# Swapping residues in a minibinder against a Paenibacillus C40 peptidase

The target was a C40 family peptidase from Paenibacillus, and the sequence used may represent just one domain of the protein.

Target sequence: MNIQVKRKPKLTIKTSGEKIIKEGCKYLSTPYRWGAKPFQTSEFDCSSFVQFLYGRFRIIFPRTSREQCLLGEKVEKDQLKRGDLLFFTNRMRCKKKGIERVAHIAIFLGDNKMLHSCRYKGVTVSKFSEIINEAKQKRWSDYYLFARRLPDYMESLVGDNTSSAKKEYQVSVSTSARVTAGKRKKQKAGLI

Starting design: MRELTPEERERIMAIIARFMGPESLENYDPENDPSVAYFMDKFGLSREEIVALIREVVERHRRQ

Co-folded model of the target and the binder:
């Protein structure tokens, strides 16, 4: 099937941060599961939650927060608006480089609050000041990396936003794919 | 029903692969895939066409 043959309205789809927030609030208390299957509502991880919300508005998001952090334009912390996507590292990833540091995504609500699906609480509203590492007294704000703002309308296609971002993403994916594929890679030699 | 060109197939499969992600592709369960209906709507393809594309994406992932 040719993508153009699919009679969708112009591939630019209008949405707003307020529409995403309103939709997301319908899912408060949904349990967290790392690796949750995409586009279901019984459980989410941080990136599948955001992927689901944008999918409700026919915008295809990639599966992982590392891929999602490449979308839209970077926003400085003092210019945050409701609906901006917030990206965080964590204890396990904080020493990695570039986008590999990204471990979590949330949606800014204003007033130092965010809507997200997080471990232990599921879909919830958290403050930047909330302590999430008791042993080291670390808060969400201590793990904050950067924010992204999506345009009011987007094409529905994955990974087509910036050439620089594509370059960084491509390098990371290749490394991961090789490690994953090394276990049982079977060559199709001699089949056809 | 119109056959996809090779270029159309590759583009759709690439979108599916990024949407599913490596964990879902490694542990793919065709009996429980809520994304099929979403892809049917998104691409205007039948269930059979989408399932065939997803199976090919899964197969390629396993060979990497």

The starting design was a 64-residue minibinder of four helices joined by loops. It had no reliably predicted position on the target. All structures and binding effects described here were computed, not measured. Each round was compared with the best design up to that point, called the working design.

## Round 1: E8D+I12V+L45K+R63Q

E8D+I12V+L45K+R63Q was predicted to diminish binding. The swaps shortened two side chains in the binder's first helix, put a charge on a loop and removed one from the last helix. Neither version settled convincingly on the target, so no contact could explain the decline. The starting sequence remained the working design.

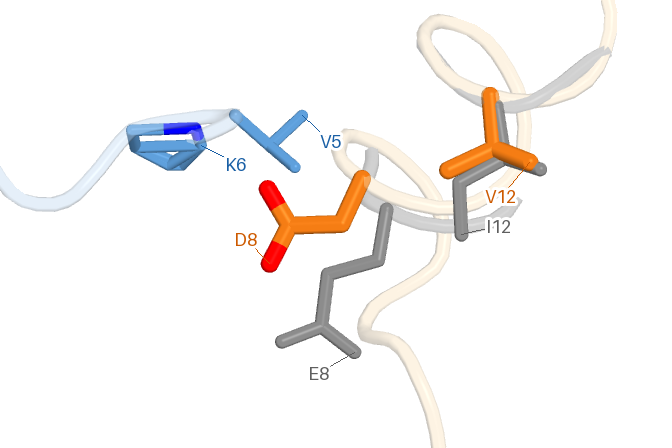
E8D and I12V near target Val5 and Lys6, with the old binder laid onto the new pose, old side chains in gray, new ones in orange and target residues in blue. Throughout, dashed lines are the polar contacts of just the one model drawn; the text goes by what most predictions agree on, which may be fewer bonds.

## Round 2: D33E

With D33E, predicted affinity rose. The binder now took up a credible position, in which its loop residue Glu33 formed a salt bridge with target Lys37. Glutamate carries the same charge as aspartate but reaches one methylene farther, which may have helped it meet the lysine in this arrangement. The swap was kept.

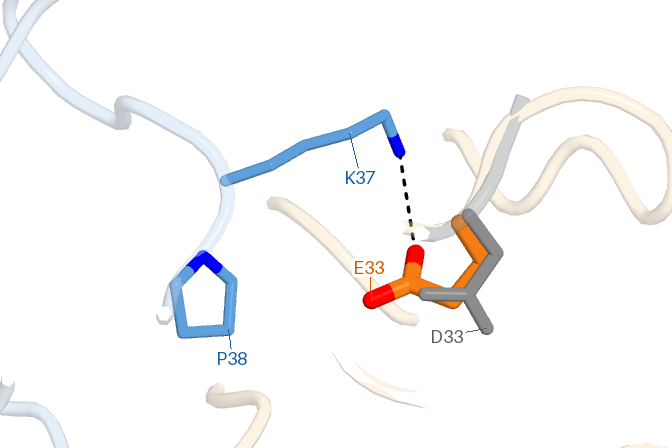
D33E beside target Lys37 and Pro38, with the old binder laid onto the new pose.

## Round 3: Y38K

Y38K was a far poorer predicted binder. Tyr38, in the binder's third helix, had rested against target Phe39, Gly55 and Ile60, and with lysine there the binder lost its defined placement. A flexible, charged chain was probably a poor substitute for a broad ring on this nonpolar patch. Tyrosine stayed.

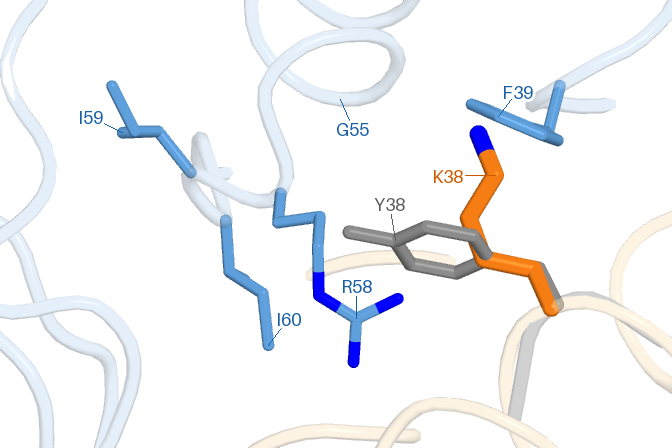
Y38K near target Phe39, Gly55, Arg58 and Ile60, with the variant laid onto the earlier design's pose.

## Round 4: L4I+R18E+Y38I

L4I+R18E+Y38I underperformed badly in silico and was discarded. In the working design, binder Leu4 had touched target Val5, and Tyr38 had covered the nonpolar patch. Arg18, in the first helix, had formed a salt bridge with target Glu67, hydrogen-bonded to and leaned against target Tyr169, and made a backbone-to-backbone hydrogen bond with target Arg63.

The variant could not be placed with any certainty. Putting a negative charge near target Glu67 and removing the ring at binder position 38 were both plausible causes, but the effects of the three swaps could not be separated.

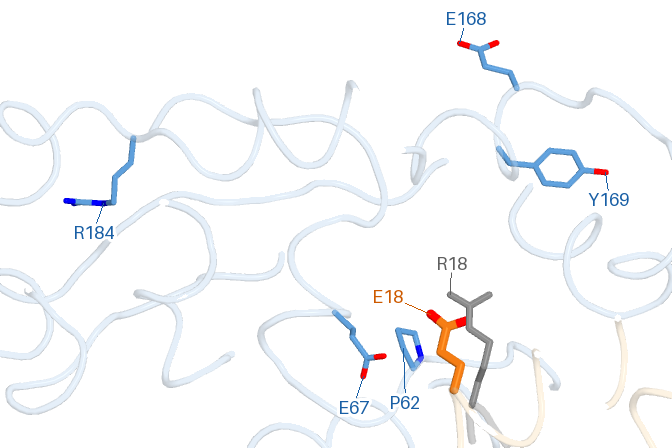
R18E with target Pro62, Glu67, Glu168, Tyr169 and Arg184.

## Round 5: K42R

K42R was predicted to boost binding and entered the working design. Lys42, in the binder's third helix, had hydrogen-bonded to the backbones of target Arg58 and Ser156 and lain against target Ile60 and Leu157. The binder repositioned, and arginine retained only the bond to the Arg58 backbone, still close to that residue's positive charge. A guanidinium group is a good donor to backbone carbonyls, but the sparser contacts did not account for the gain.

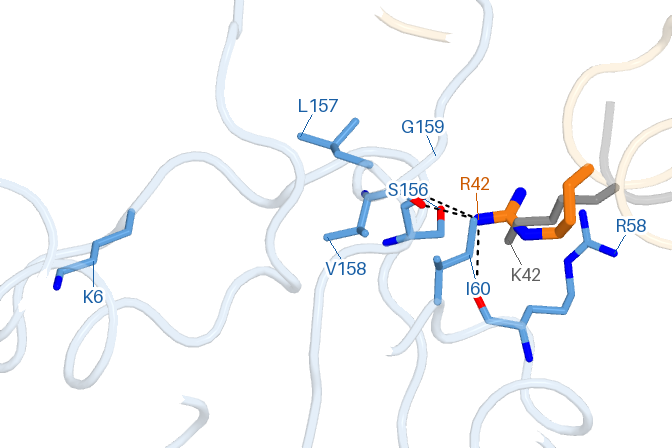
K42R among target Arg58, Ile60, Ser156, Leu157 and Val158.

## Round 6: D41E

D41E left predicted affinity essentially unchanged. Either acid at this position in the binder's third helix formed a salt bridge with target Arg58, suggesting that charge mattered more than length. Elsewhere, binder Tyr38 lost touch with target Ile60. Aspartate was retained.

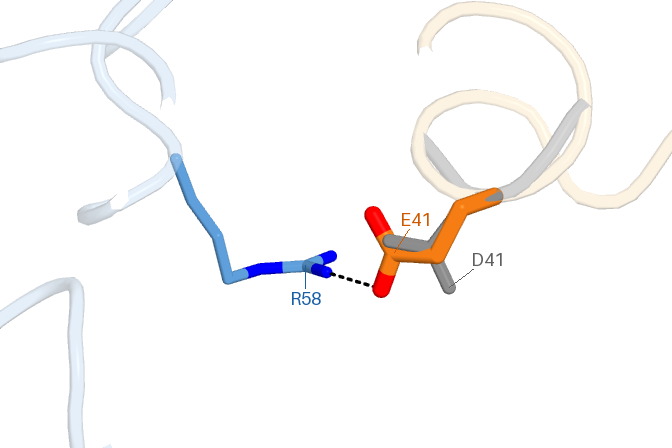
D41E beside target Arg58, with the old binder laid onto the new pose.

## Round 7: Y38F

The Y38F variant was predicted to bind more tightly. The binder moved somewhat, yet its Phe38 covered the same target residues as tyrosine had: Phe39, Gly55 and Ile60. The ring therefore seemed to be the useful part, and dropping the hydroxyl may have spared a polar group an unfavorable, greasy setting. Phenylalanine was carried forward.

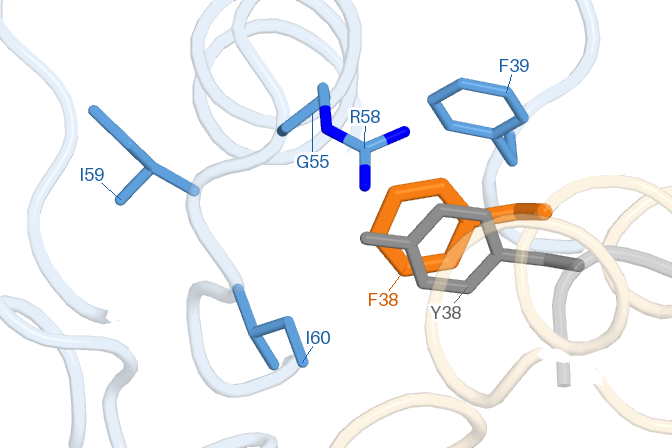
Y38F with target Phe39, Gly55, Arg58, Ile59 and Ile60.

## Round 8: S24Q

Predicted affinity fell with S24Q. Ser24, in the binder's second helix, had only grazed target Lys37 and Pro38, whereas the longer glutamine pressed against both. As the binder shifted, its Asp41 gained a backbone hydrogen bond with target Arg58, but its Glu33 lost the salt bridge to target Lys37. In this background, that loss may have outweighed the added contact. The swap was set aside.

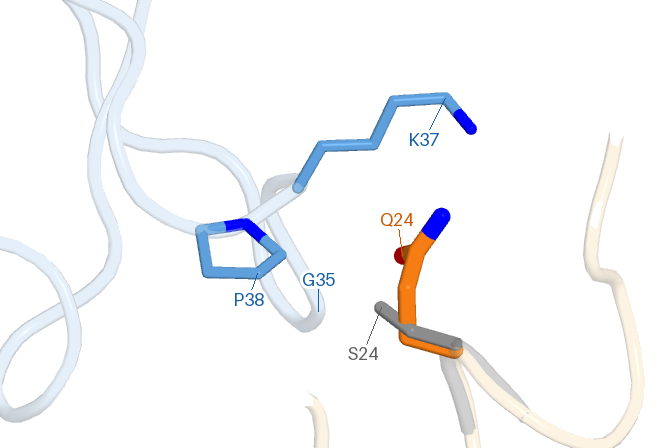
S24Q near target Gly35, Lys37 and Pro38, with the old binder laid onto the new pose.

## Round 9: F19L

F19L was predicted to bind more weakly. Phe19, in the binder's first helix, had nestled against target Pro38, Phe39 and Gln51, with a backbone hydrogen bond to Gln51. Leucine preserved that bond and the Phe39 contact and reached target Ile60, but no longer lay against Pro38 or Gln51. In the altered arrangement, binder Arg42 also met target Leu157.

Aromatic rings stack well against proline, and the smaller, branched leucine probably filled this site less well. Phenylalanine stayed.

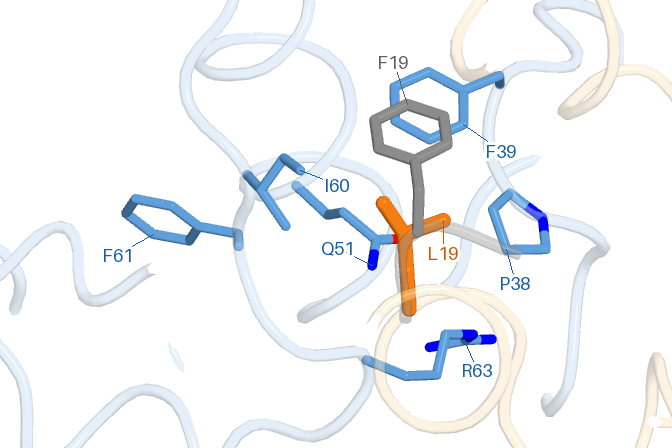
F19L among target Pro38, Phe39, Gln51, Ile60, Phe61 and Arg63.

## Round 10: R2L

R2L underperformed in silico and was dropped. Neither arginine nor leucine, on the binder's N-terminal loop, made lasting contact with the target. The binder moved and its Ile15 picked up target Leu157, but nothing in the contacts explained the decline.

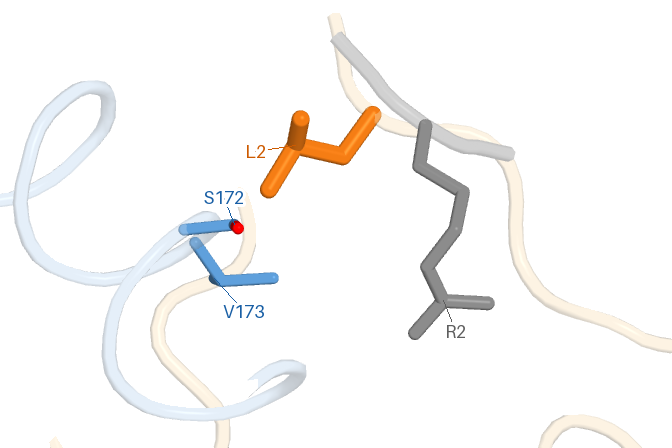
R2L near target Ser172 and Val173, with the old binder laid onto the new pose.

## Round 11: S46L

S46L made no appreciable difference to predicted binding. This binder loop position stayed clear of the target with either side chain. A change in placement brought binder Arg42 against target Ser156 and Leu157, with a hydrogen bond to the Leu157 backbone, yet these additions brought no net benefit. Serine was retained.

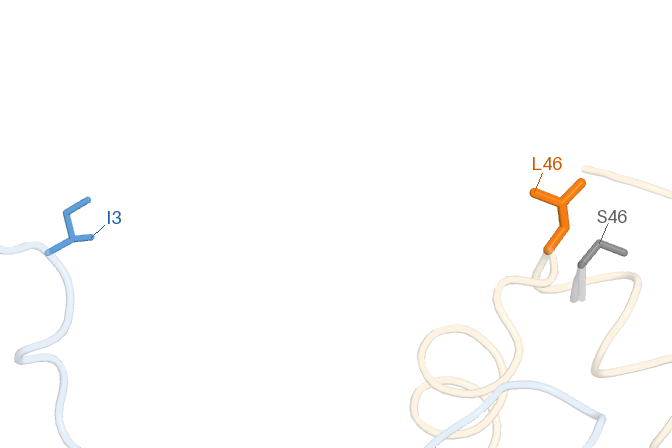
S46L near target Ile3.

## Round 12: F38T

With F38T, predicted affinity fell sharply. Binder Phe38 had spanned target Phe39, Gly55 and Ile60, while threonine, in a displaced binder, reached only Phe39. Threonine is short and partly polar, and its beta branch is ill suited to a helix. Together with the lysine result, this suggested that the patch called for a large, flat, nonpolar side chain. The working design kept Phe38.

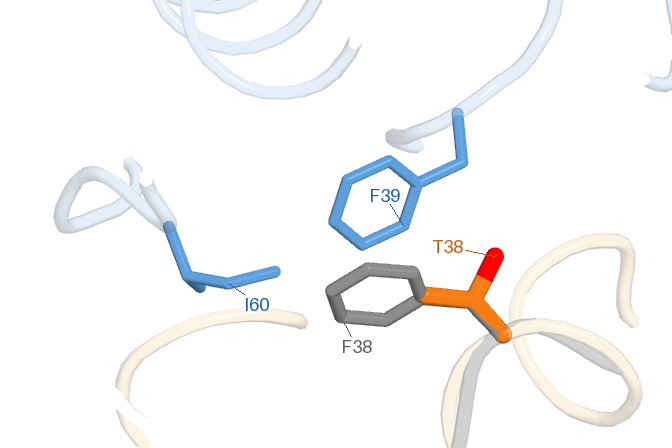
F38T beside target Phe39 and Ile60, with the old binder laid onto the new pose.

## Round 13: E3N+M20Y+E23R+S24Q

E3N+M20Y+E23R+S24Q outperformed the working design in silico and replaced it. Binder position 3 remained out of contact. At the end of the first helix, Tyr20 sat against target Pro38, where methionine had only brushed target Pro38 and Arg63. In the second helix, Glu23 had touched target Trp34 and Gly35, and Arg23 touched just the tryptophan, a ring that can interact favorably with a cation. Gln24 went beyond serine's faint contacts, resting on target Pro38 and hydrogen-bonding to the backbone of target Gly35.

The binder resettled, bringing its Pro34 against target Phe39 and its Phe38 against target Arg58. The salt bridge between binder Glu33 and target Lys37 disappeared, as in round 8, so it was evidently dispensable here. S24Q had been unfavorable alone, which suggested that its companions either changed its effect or outweighed it. No single swap could be credited.

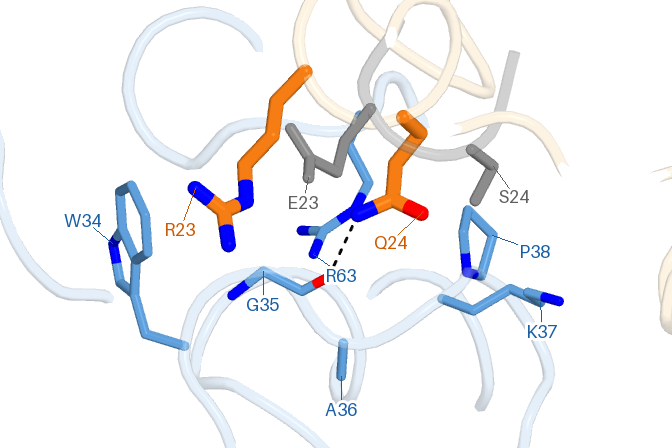
S24Q and E23R beside target Trp34, Gly35, Ala36, Lys37, Pro38 and Arg63.

## Round 14: T5S

Predicted affinity held steady with T5S. The binder's placement changed, but neither threonine nor serine, in the loop before its first helix, engaged the target. The working design was left as it was.

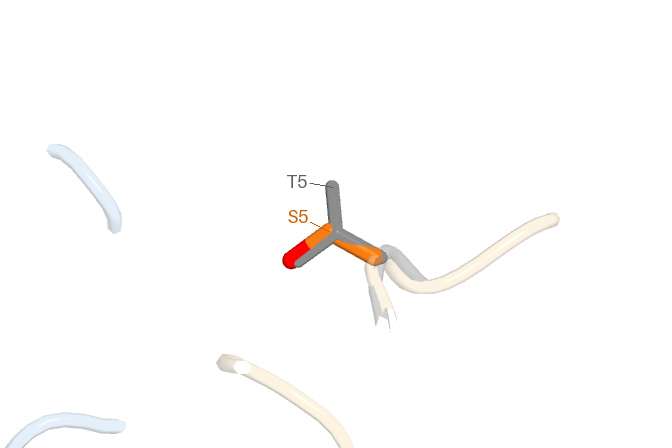
T5S with the old binder laid onto the new pose and no target residue close enough to be drawn.

## Round 15: T5S+V36L

T5S+V36L was a better predicted binder, and both swaps were kept. Since T5S alone had been neutral, the gain likely came from V36L or from the pairing. Neither position held a contact with the target before or after, although the binder moved. Leucine favors helices more than valine does and might have steadied the binder's third helix, but the contacts offered no explanation.

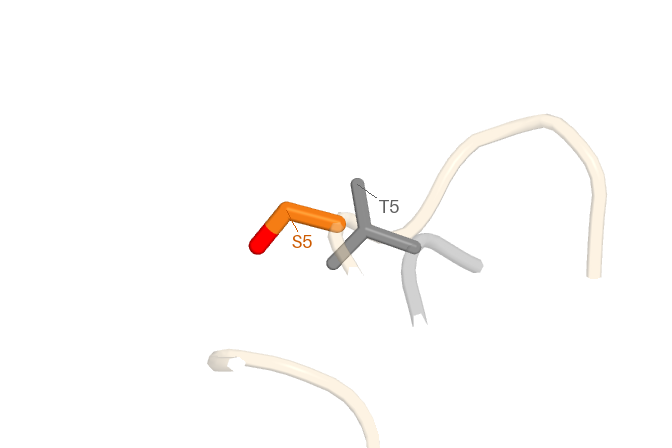
T5S, with no target residue close enough to be drawn.

## Round 16: E33D+F39L+E49Q

E33D+F39L+E49Q was predicted to boost binding and was adopted. These binder positions, in a loop, the third helix and the fourth helix respectively, had no persistent target contact on either side of the change. Returning to Asp33 cost no salt bridge, because that interaction had already gone. With the binder reseated, its Arg18 came to lie against target Glu67 and its Gln24 against target Lys37. The benefit appeared to be indirect and could not be assigned to one swap.

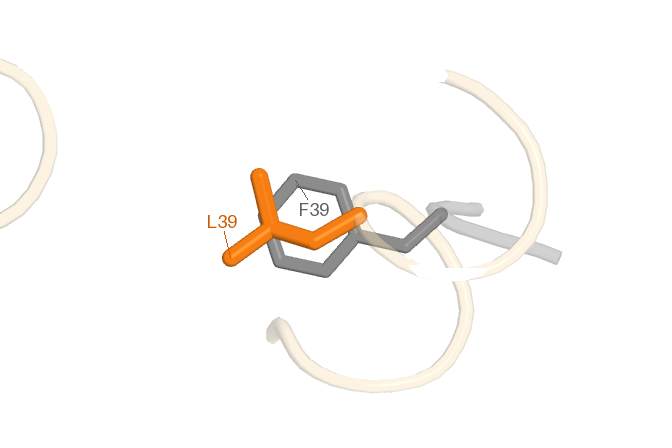
F39L, with no target residue close enough to be drawn.

## The final design

The design from round 16 was the best overall. It was predicted to bind far more tightly than the start, and its interface was modelled with confidence. It carried E3N+T5S+M20Y+E23R+S24Q+V36L+Y38F+F39L+K42R+E49Q, with position 33 back at its original aspartate.

Final design: MRNLSPEERERIMAIIARFYGPRQLENYDPENDPSLAFLMDRFGLSREQIVALIREVVERHRRQ

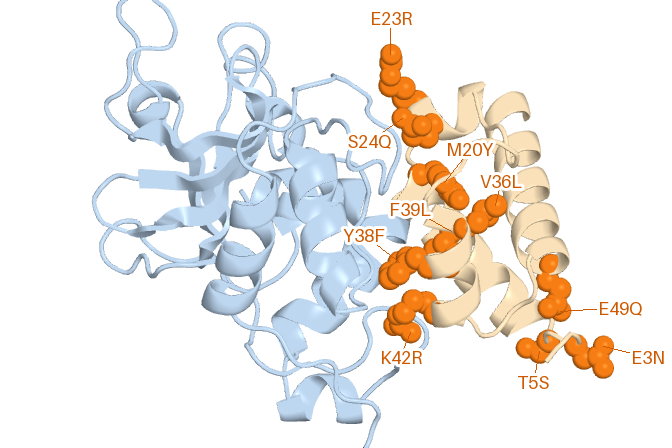
The whole final complex, with the target in pale blue, the binder in pale orange and the side chains that differ from the start as orange spheres.

## What the predictions favored for this target

The predictions favored aromatic rings over the target surface formed by Pro38, Phe39, Gly55 and Ile60. Binder Phe19 and Phe38 carried this core, both touching target Phe39 and Ile60, and at position 38 phenylalanine did better than tyrosine. Binder Ile15 and Phe43 added nonpolar cover around target Ile60, while binder Pro34 and Ser35 bordered target Phe39, though those four were never varied.

Around the core, the favored designs offered polar partners. An acid of either length at binder position 41 paired with target Arg58, and arginine at 42 bonded to that residue's backbone. Binder Arg18 lay by target Glu67 and made a backbone bond with target Arg63. Binder Tyr20, Arg23 and Gln24 covered the target loop from Trp34 to Pro38, and were supported only as part of a combined change.

The predictions argued against lysine or threonine at binder position 38, leucine at 19 or 2, and glutamine at 24 introduced alone. Reversing the charge at 18 was suspect, though never tested separately. Extra contacts did not by themselves raise predicted affinity, so the best-supported course was to preserve the two central phenylalanines and judge peripheral swaps in the company of their neighbors.